# Side-chain substitutions in a minibinder against an HPt domain

The starting design was a 65-residue, three-helix minibinder set against a largely helical surface of an HPt domain-containing protein from an unclassified Reichenbachiella. Every structure here was computed, and every statement about binding rests on prediction rather than measurement.

Target sequence: MMNLNYFNTLFPNQPEIIETVIDLTISEFPQFKRDVKRCVKKVDKVGLKKLAHKWQYTAKILGINEVWNNLDAFRECEKLGERRIKQLTTSVITQLEVVVDKLHELRVSA

Starting design: VPSSREEERKILRALLREVLFDADEDDEGEVVKLIEKAIEALEGSDGGESARRILEFVKEFREAQ

Computed backbone of the complex, before any changes:
Amino acid sequence: MMNLNYFNTLFPNQPEIIETVIDLTISEFPQFKRDVKRCVKKVDKVGLKKLAHKWQYTAKILGINEVWNNLDAFRECEKLGERRIKQLTTSVITQLEVVVDKLHELRVSA
Amino acid sequence: VPSSREEERKILRALLREVLFDADEDDEGEVVKLIEKAIEALEGSDGGESARRILEFVKEFREAQ
């Protein structure tokens, strides 16, 4: 799921950058889950759009194409129905849970 | 010029946190300026090169949007 080819091209010989990105992603993910669930309950489409844009940076740098694509759908969040929003947000959270577990493994093995 | 490696790591972490998590789309121009100031403050150190690469990442992301 995760692909670091883009990172390695942009940040050659800079392992401190990926280490920091890993640490921040791990530490920030619980708040992202809370924020997304709150926005879904309140049907806060502006908030979902902002959250999605921010996490597309993380999806880009870690090369998580499926998460990137699901987040990109929120550019036109106002055109999404509540069922589609719930489907997309559930998929993103589930996929990021898998990624965060992998990030924990990378920290231990490094 | 920061006096220690630990201060450089704190600056880079703050930049990455701002880029990845804190700034929204409307503030991205201000984030670019923040990174540029950090590059100046870290000039002559390994942290300065890292900050330059963070700036490139932000610019490439914005161009791809």
């Amino acid at each position: 799921m995760m692909n670091l080819n883009y990172f390695n091209t942009l940040f050659p010989n800079q392992p401190e950058i990926i280490e920091t990105v890993i640490d921040l992603t791990i530490s920030e993910f619980p708040q992202f889950k809370r924020d997304v669930k709150r926005c879904v309950k309140k049907v806060d489409k502006v908030g979902l759009k902002k959250l999605a844009h921010k996490w597309q940076y993380t999806a880009k740098i870690l090369g998580i194409n499926e998460v990137w694509n699901n987040l990109d759908a929120f550019r036109e969040c106002e055109k999404l129905g509540e069922r589609r929003i719930k489907q997309l947000t559930t998929s993103v959270i589930t996929q990021l849970e898998v990624v965060v577990d992998k990030l924990h493994e990378l920290r231990v093995s490094a | 010029v920061p006096s220690s490696r630990e201060e450089e790591r704190k600056i880079l972490r703050a930049l990455l946190r701002e880029v990845l998590f804190d700034a929204d789309e409307d503030d991205e121009g201000e984030v670019v300026k923040l990174i540029e100031k950090a590059i100046e403050a870290l000039e002559g150190s390994d942290g300065g090169e890292s900050a330059r690469r963070i700036l490139e990442f932000v610019k490439e992301f914005r161009e791809a949007q």

The binder's first helix lay along target Ile17, Thr20, Val21 and Leu24, its second met target His53 and Tyr57, and its third stretched from target Phe11 toward Arg75. Each candidate was compared with the working design, the best found up to that point. Substitutions always refer to the binder.

## Arg9Lys and Ala64Leu

Arg9, in the first helix, grazed target Glu16, while Ala64, in the third, had no lasting contact. With both replaced, predicted binding improved over the starting design, and the pair was carried forward. Lys9 made no stable contact, but Leu64 packed against target Lys60 and Trp68. That added hydrophobic contact plausibly helped, although neither substitution was tested alone.

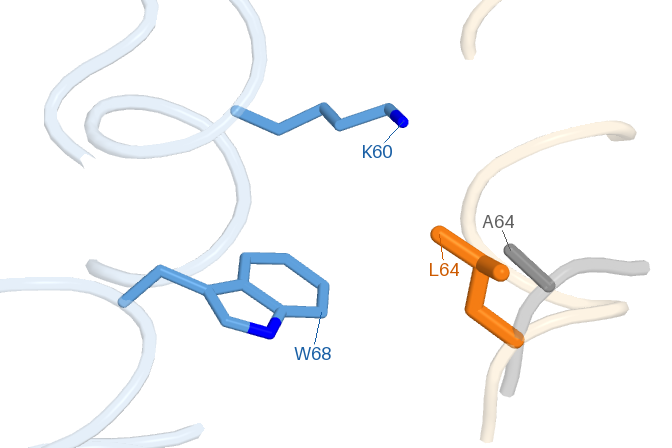
Ala64Leu beside target Lys60 and Trp68, with the old side chain gray, the new one orange and target residues blue. The close-ups each come from a single predicted structure, whose polar contacts are dashed; the text goes by what most predictions agree on, which may be fewer bonds.

## Glu25Val

Glu25, in the second helix, rested against target His53. With valine there, the binder likely ranked below the working design. Val25 touched target His53 and Lys54, but binder Glu28 lost its hydrogen bonds to target His53 and Tyr57, which probably outweighed the added packing.

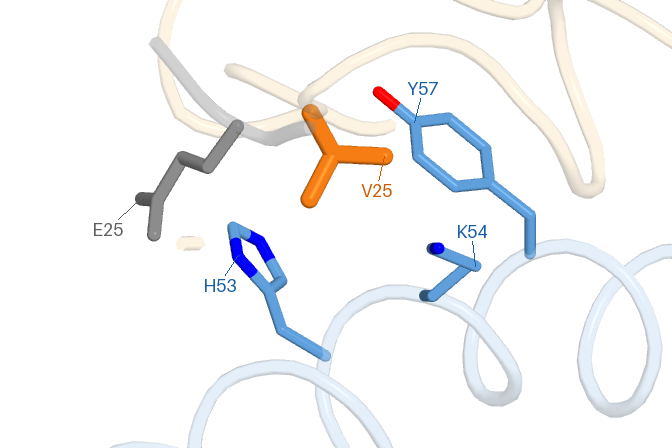
Glu25Val with target His53, Lys54 and Tyr57.

## Leu64Tyr

Leu64 lay against target Lys60 and Trp68. The computed effect of tyrosine on binding was strongly unfavorable. Tyr64 kept Trp68 and hydrogen-bonded to target Asp72 and Arg75, but left Lys60. Exposed hydrogen bonds compete with water and may have been poor compensation for leucine's fit.

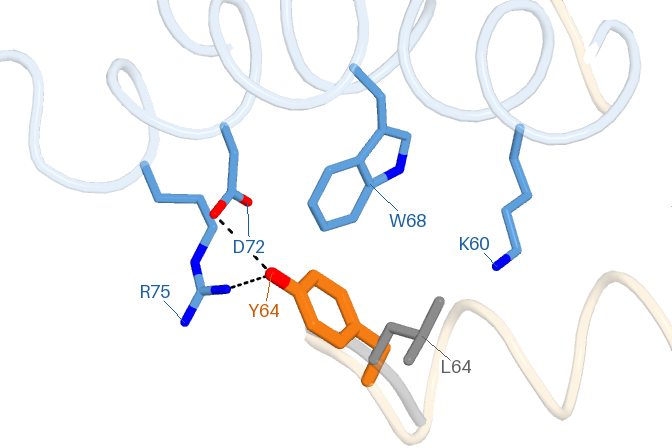
Leu64Tyr with target Lys60, Trp68, Asp72 and Arg75.

## Phe21Tyr and Phe57Glu

Phe21, in the first helix, contacted target Leu24, Thr25, Glu28 and Trp55, and its backbone hydrogen-bonded to Lys54. Phe57, in the third, nestled among target Tyr6, Leu10, Tyr57, Lys60 and Ile61. Together the substitutions made the predicted interaction much weaker, and no reliable pose emerged. Burying a charge at position 57 would be costly, but the two effects could not be separated.

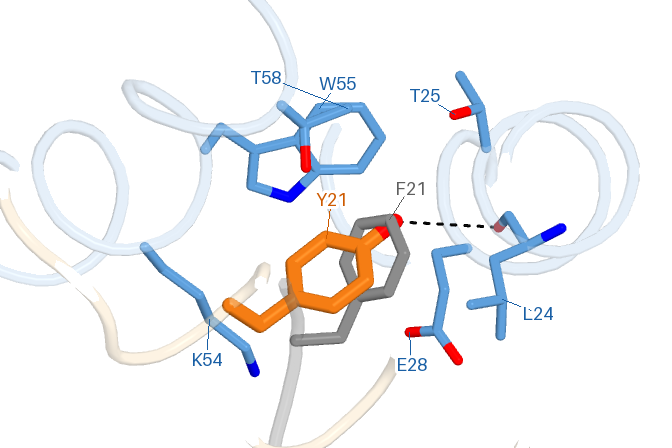
Phe21Tyr with target Leu24, Thr25, Glu28, Lys54, Trp55 and Thr58.

## Phe57Ile

Here only Phe57 changed within that largely hydrophobic pocket. Predicted binding deteriorated sharply. Ile57 retained most neighbors but lost target Lys60, suggesting that the pocket needed the reach and flat shape of a phenyl ring as well as hydrophobicity.

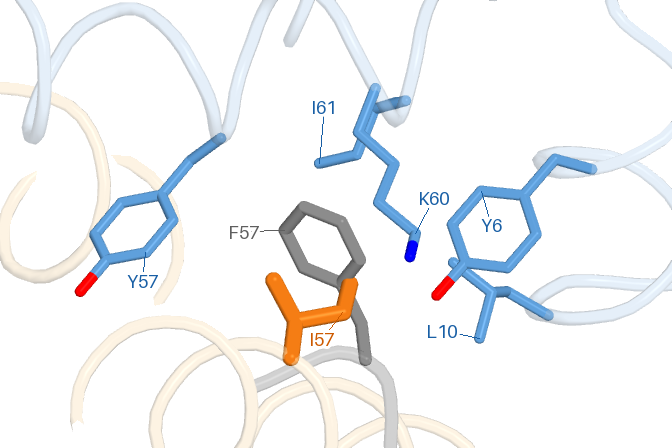
Phe57Ile with target Tyr6, Leu10, Tyr57, Lys60 and Ile61.

## Phe21Val

Phe21 spread across target Leu24, Thr25, Glu28 and Trp55. With valine, the binder was predicted to rank above the working design, and this candidate replaced it. Val21 touched only target Glu28, while binder Arg53 gained target Pro12. Lost contacts do not explain an improvement, though the smaller side chain may have eased crowding.

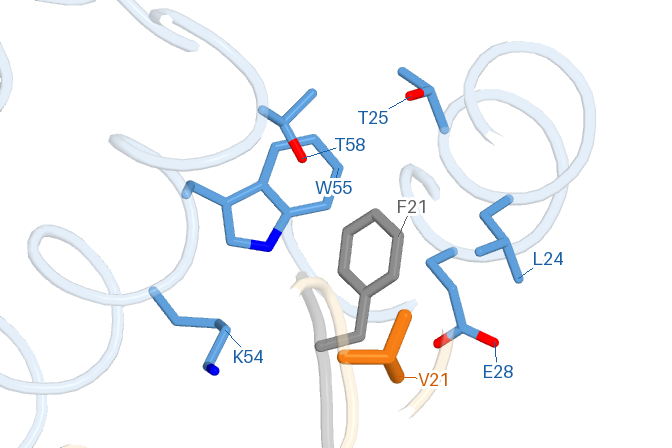
Phe21Val with target Leu24, Thr25, Glu28 and Trp55.

## Val21His

Binder Val21 leaned on target Glu28. Histidine was evaluated in its place, and the prediction was strongly unfavorable. His21 kept that contact and reached target Trp55, but a bulkier, polar ring apparently suited the site poorly.

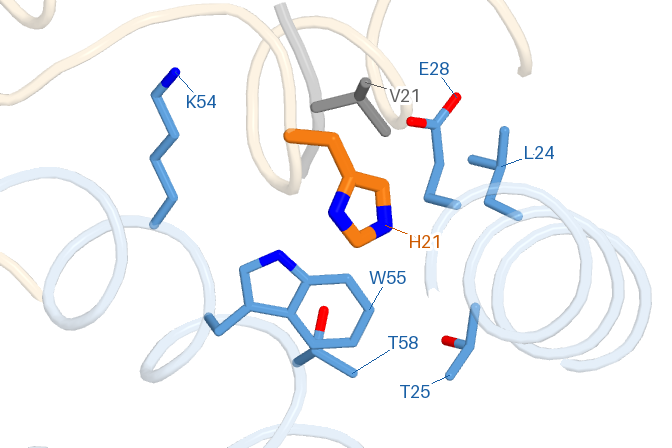
Val21His with target Leu24, Glu28 and Trp55.

## Phe61Ala

Phe61, in the third helix, covered target His53, Gln56, Tyr57 and Trp68. Alanine made the predicted interaction neither stronger nor weaker, and Phe61 was retained. Ala61 touched only Tyr57, but binder Gln65 formed hydrogen bonds to target His53 and Gln56, perhaps making up for the ring.

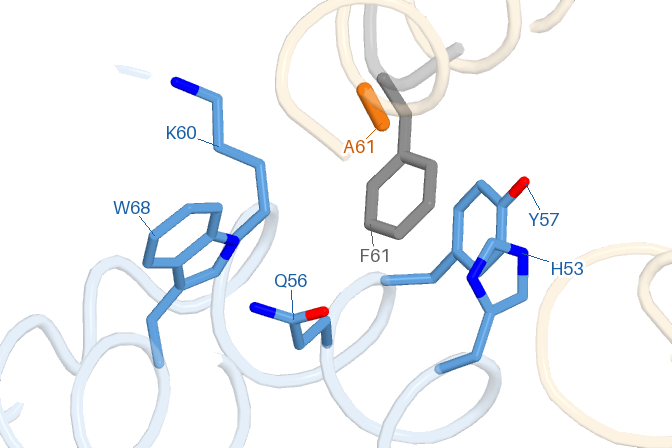
Phe61Ala with target His53, Gln56, Tyr57 and Trp68.

## Ala23Pro and Glu25Val

The backbone of loop residue Ala23 hydrogen-bonded to target Lys54, and Glu25 touched target His53. Modelled binding declined with the pair. Pro23 met target Leu51, the backbone of Val25 bonded to Lys54, and binder Glu28 lost its hold on target Tyr57. Glu25Val had already fared poorly alone, so proline's contribution remained uncertain.

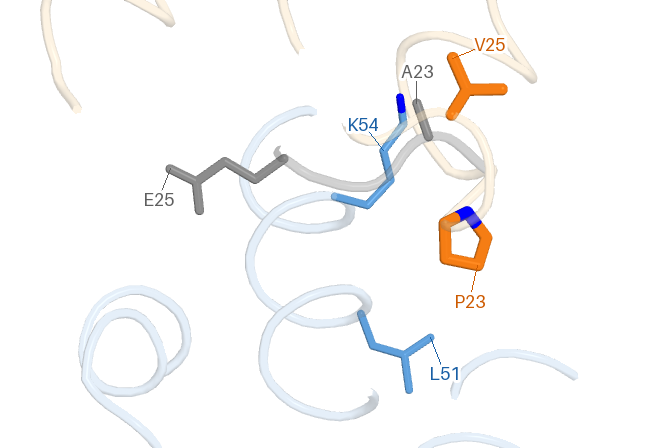
Ala23Pro and Glu25Val with target Leu51 and Lys54, the old binder overlaid on the new pose.

## Ser50Gly and Phe57Tyr

In the third helix, Ser50 hydrogen-bonded to target Gln14 and Phe57 filled its pocket. With both substitutions, the binder likely ranked far below the working design and had no dependable pose. Glycine can loosen a helix, and tyrosine could bury an unpaired hydroxyl; either might have been responsible.

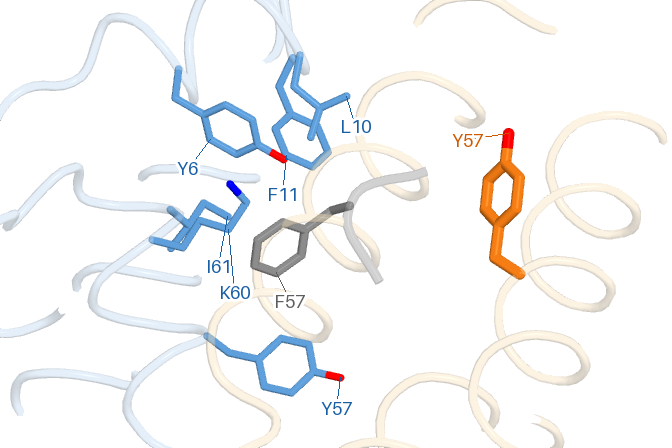
Phe57Tyr overlaid on the earlier pose, with target Tyr6, Leu10, Tyr57, Lys60 and Ile61.

## Glu60Phe

Glu60, in the third helix, hydrogen-bonded to target Tyr6. The computed verdict on phenylalanine was strongly unfavorable, with no trustworthy placement of the binder. A phenyl ring cannot replace that hydrogen bond, which may explain the result.

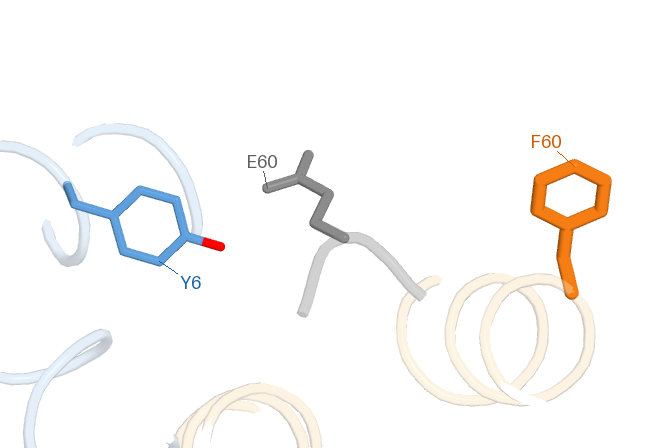
Glu60Phe overlaid on the earlier pose, with target Tyr6.

## Glu28Tyr

Binder Glu28, in the second helix, packed against and hydrogen-bonded to target His53 and Tyr57. Tyrosine made the predicted interaction much weaker. Tyr28 found no steady partner, suggesting that its hydroxyl could not stand in for a well-placed carboxylate.

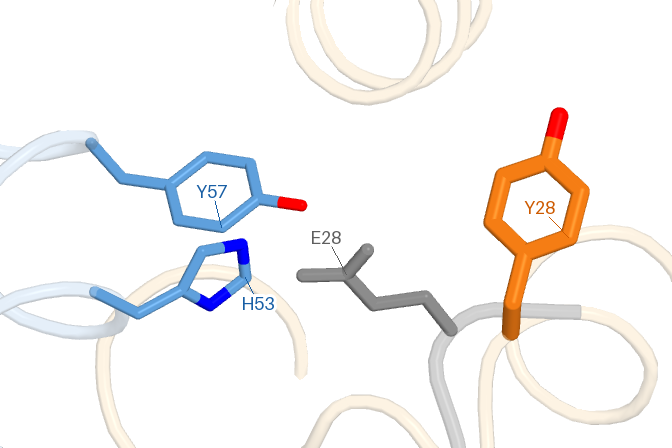
Glu28Tyr with target His53 and Tyr57.

## Glu28Pro

The same glutamate, linked to target His53 and Tyr57, was next changed to proline. Predicted binding fell steeply. Pro28 made no lasting contact, and although binder Glu25 picked up a hydrogen bond to His53, this apparently could not replace the lost anchor.

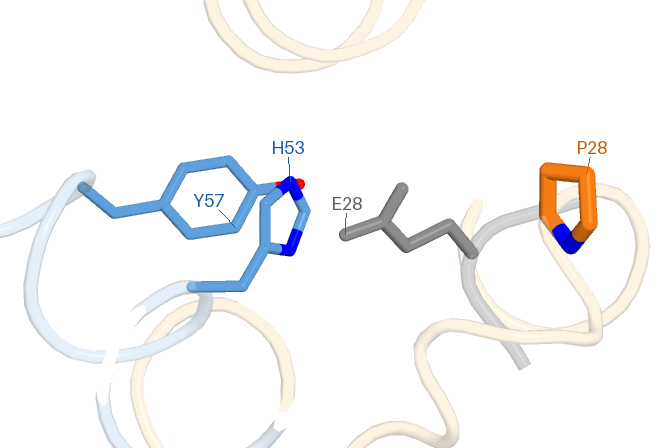
Glu28Pro with target His53 and Tyr57.

## Glu60Tyr

Glu60, the partner of target Tyr6, became tyrosine. The candidate was expected to rank well below the working design. Tyr60 packed against target Tyr6 and Lys60 without the hydrogen bond, and binder Phe61 and Leu64 both lost target Trp68. As with phenylalanine, a ring seemed a poor exchange for the carboxylate.

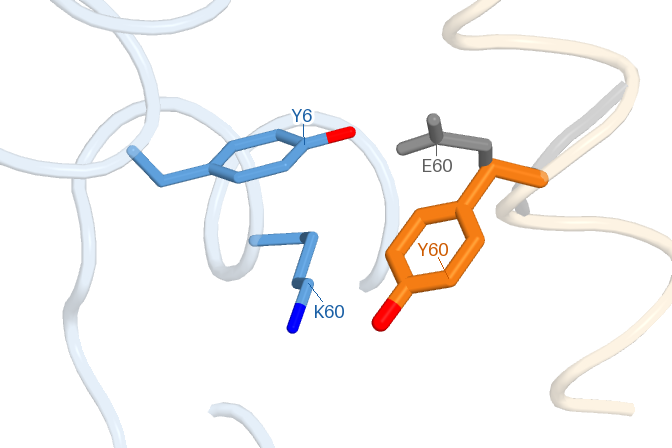
Glu60Tyr with target Tyr6 and Lys60.

## Leu20Glu

Leu20, in the first helix, sat against target Val21 and Tyr57. Glutamate's predicted effect was highly unfavorable, and no convincing pose was found. Stripping water from a charge to place it against this nonpolar surface was probably too costly.

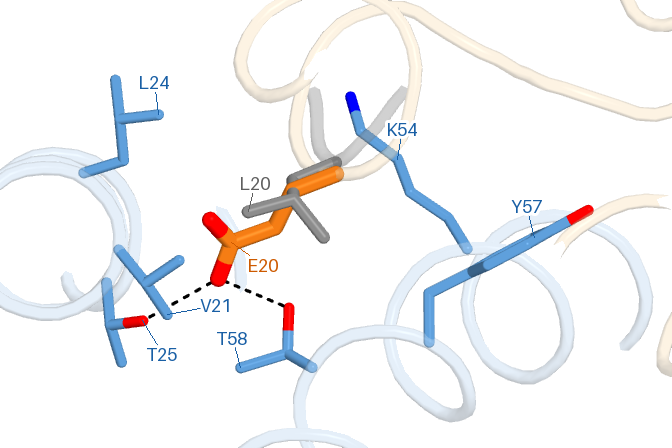
Leu20Glu with target Val21, Leu24 and Tyr57.

## Arg13Lys and Phe61Tyr

Arg13, in the first helix, touched target Thr20, while Phe61 spanned target His53, Gln56, Tyr57 and Trp68. The pair greatly weakened the modelled interaction and left the pose unresolved. Position 61 had tolerated alanine, but that did not reveal whether an added hydroxyl or the lysine was at fault.

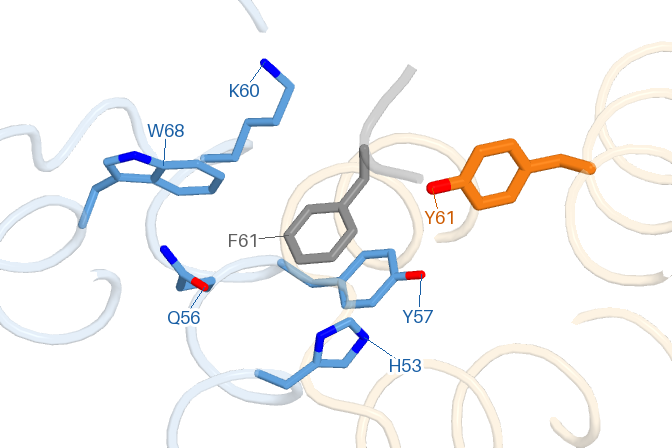
Phe61Tyr overlaid on the earlier pose, with target His53, Gln56, Tyr57 and Trp68.

## Arg17Ala and Val58Ala

Arg17, in the first helix, packed on target Leu24 and formed a salt bridge with target Glu28. Val58, in the third, brushed target Tyr57. Predicted binding deteriorated severely. The binder shifted pose, with Ala17 against target Thr20 and Val21 and Ala58 out of steady contact. The missing salt bridge was a plausible cause, though it was not isolated.

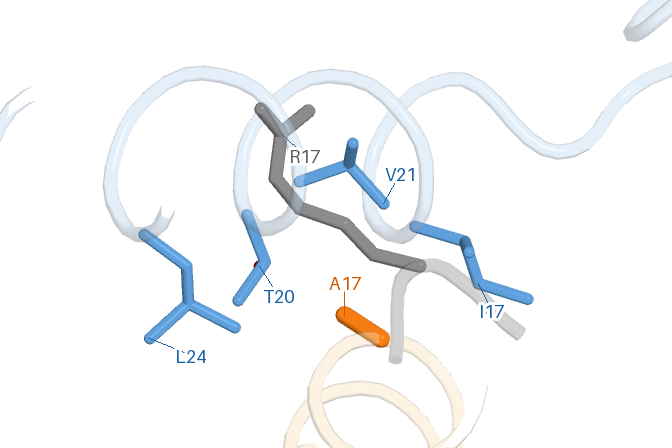
Arg17Ala with target Ile17, Thr20, Val21 and Leu24, the old binder overlaid on the new pose.

## Val1Ser

Val1, at the amino terminus, had no persistent target contact. With serine, the binder likely ranked above the working design, and the substitution was kept. Ser1 also stayed clear of the target. Binder Phe61 gained target Lys60 and binder Arg53 lost target Pro12, but these shifts offered no clear explanation.

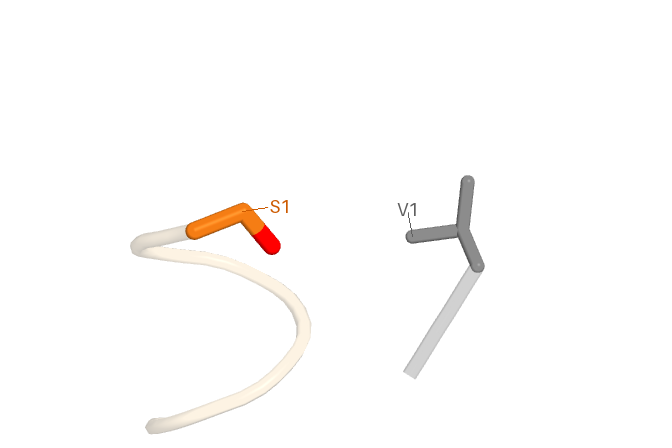
Val1Ser, the old binder overlaid on the new pose, with no target residue close enough to draw.

## Val19Ala

Val19, in the first helix, packed against target Tyr57, and its backbone hydrogen-bonded to target Lys54. The prediction for alanine was strongly unfavorable, and the binder could not be placed reliably. Alanine has the same backbone groups, so the loss of side-chain packing was the likelier cause.

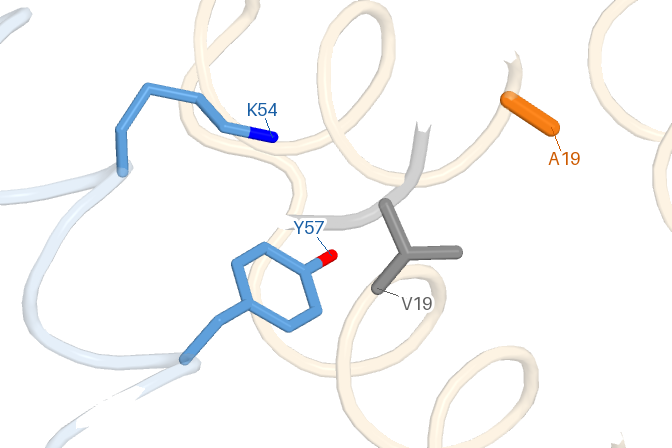
Val19Ala overlaid on the earlier pose, with target Lys54 and Tyr57.

## The resulting design

The best design combined Val1Ser, Arg9Lys, Phe21Val and Ala64Leu. Its interface was modelled with confidence, and its predicted binding was far better than that of the starting design.

Final sequence: SPSSREEEKKILRALLREVLVDADEDDEGEVVKLIEKAIEALEGSDGGESARRILEFVKEFRELQ

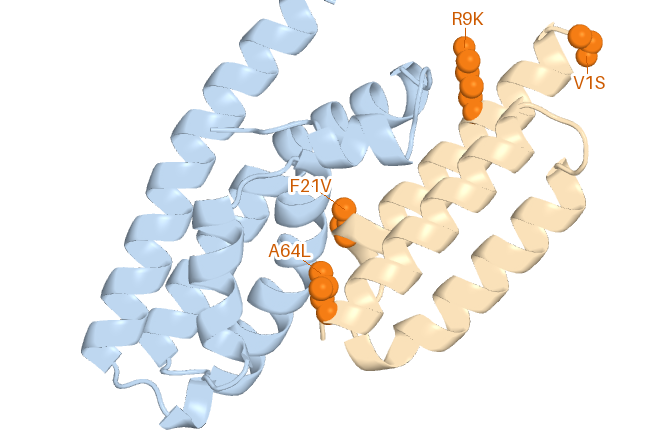
The final complex, with the target pale blue, the binder pale orange and side chains that differ from the start shown as orange spheres.

## What the target wants from a binder

The predictions favored a nonpolar center around target Tyr57, supplied by binder Val19, Leu20 and Phe57. Leu64 extended that packing to target Lys60 and Trp68, and binder position 21 did best with a small hydrophobic side chain. Position 61 accepted either phenylalanine or alanine.

Around this center, the predictions favored binder glutamates: Glu25 beside target His53, Glu28 bonded to target His53 and Tyr57, and Glu60 bonded to target Tyr6. Keeping binder Arg17 paired with target Glu28 also appeared prudent, on less direct evidence.

The changes to avoid in the binder were a charge at position 20, a smaller side chain at 19 or 57, polar rings at 21 or 64, and aromatic or nonpolar replacements for those glutamates. Additional contacts were no guide by themselves, since several candidates gained new partners while their predicted binding fell.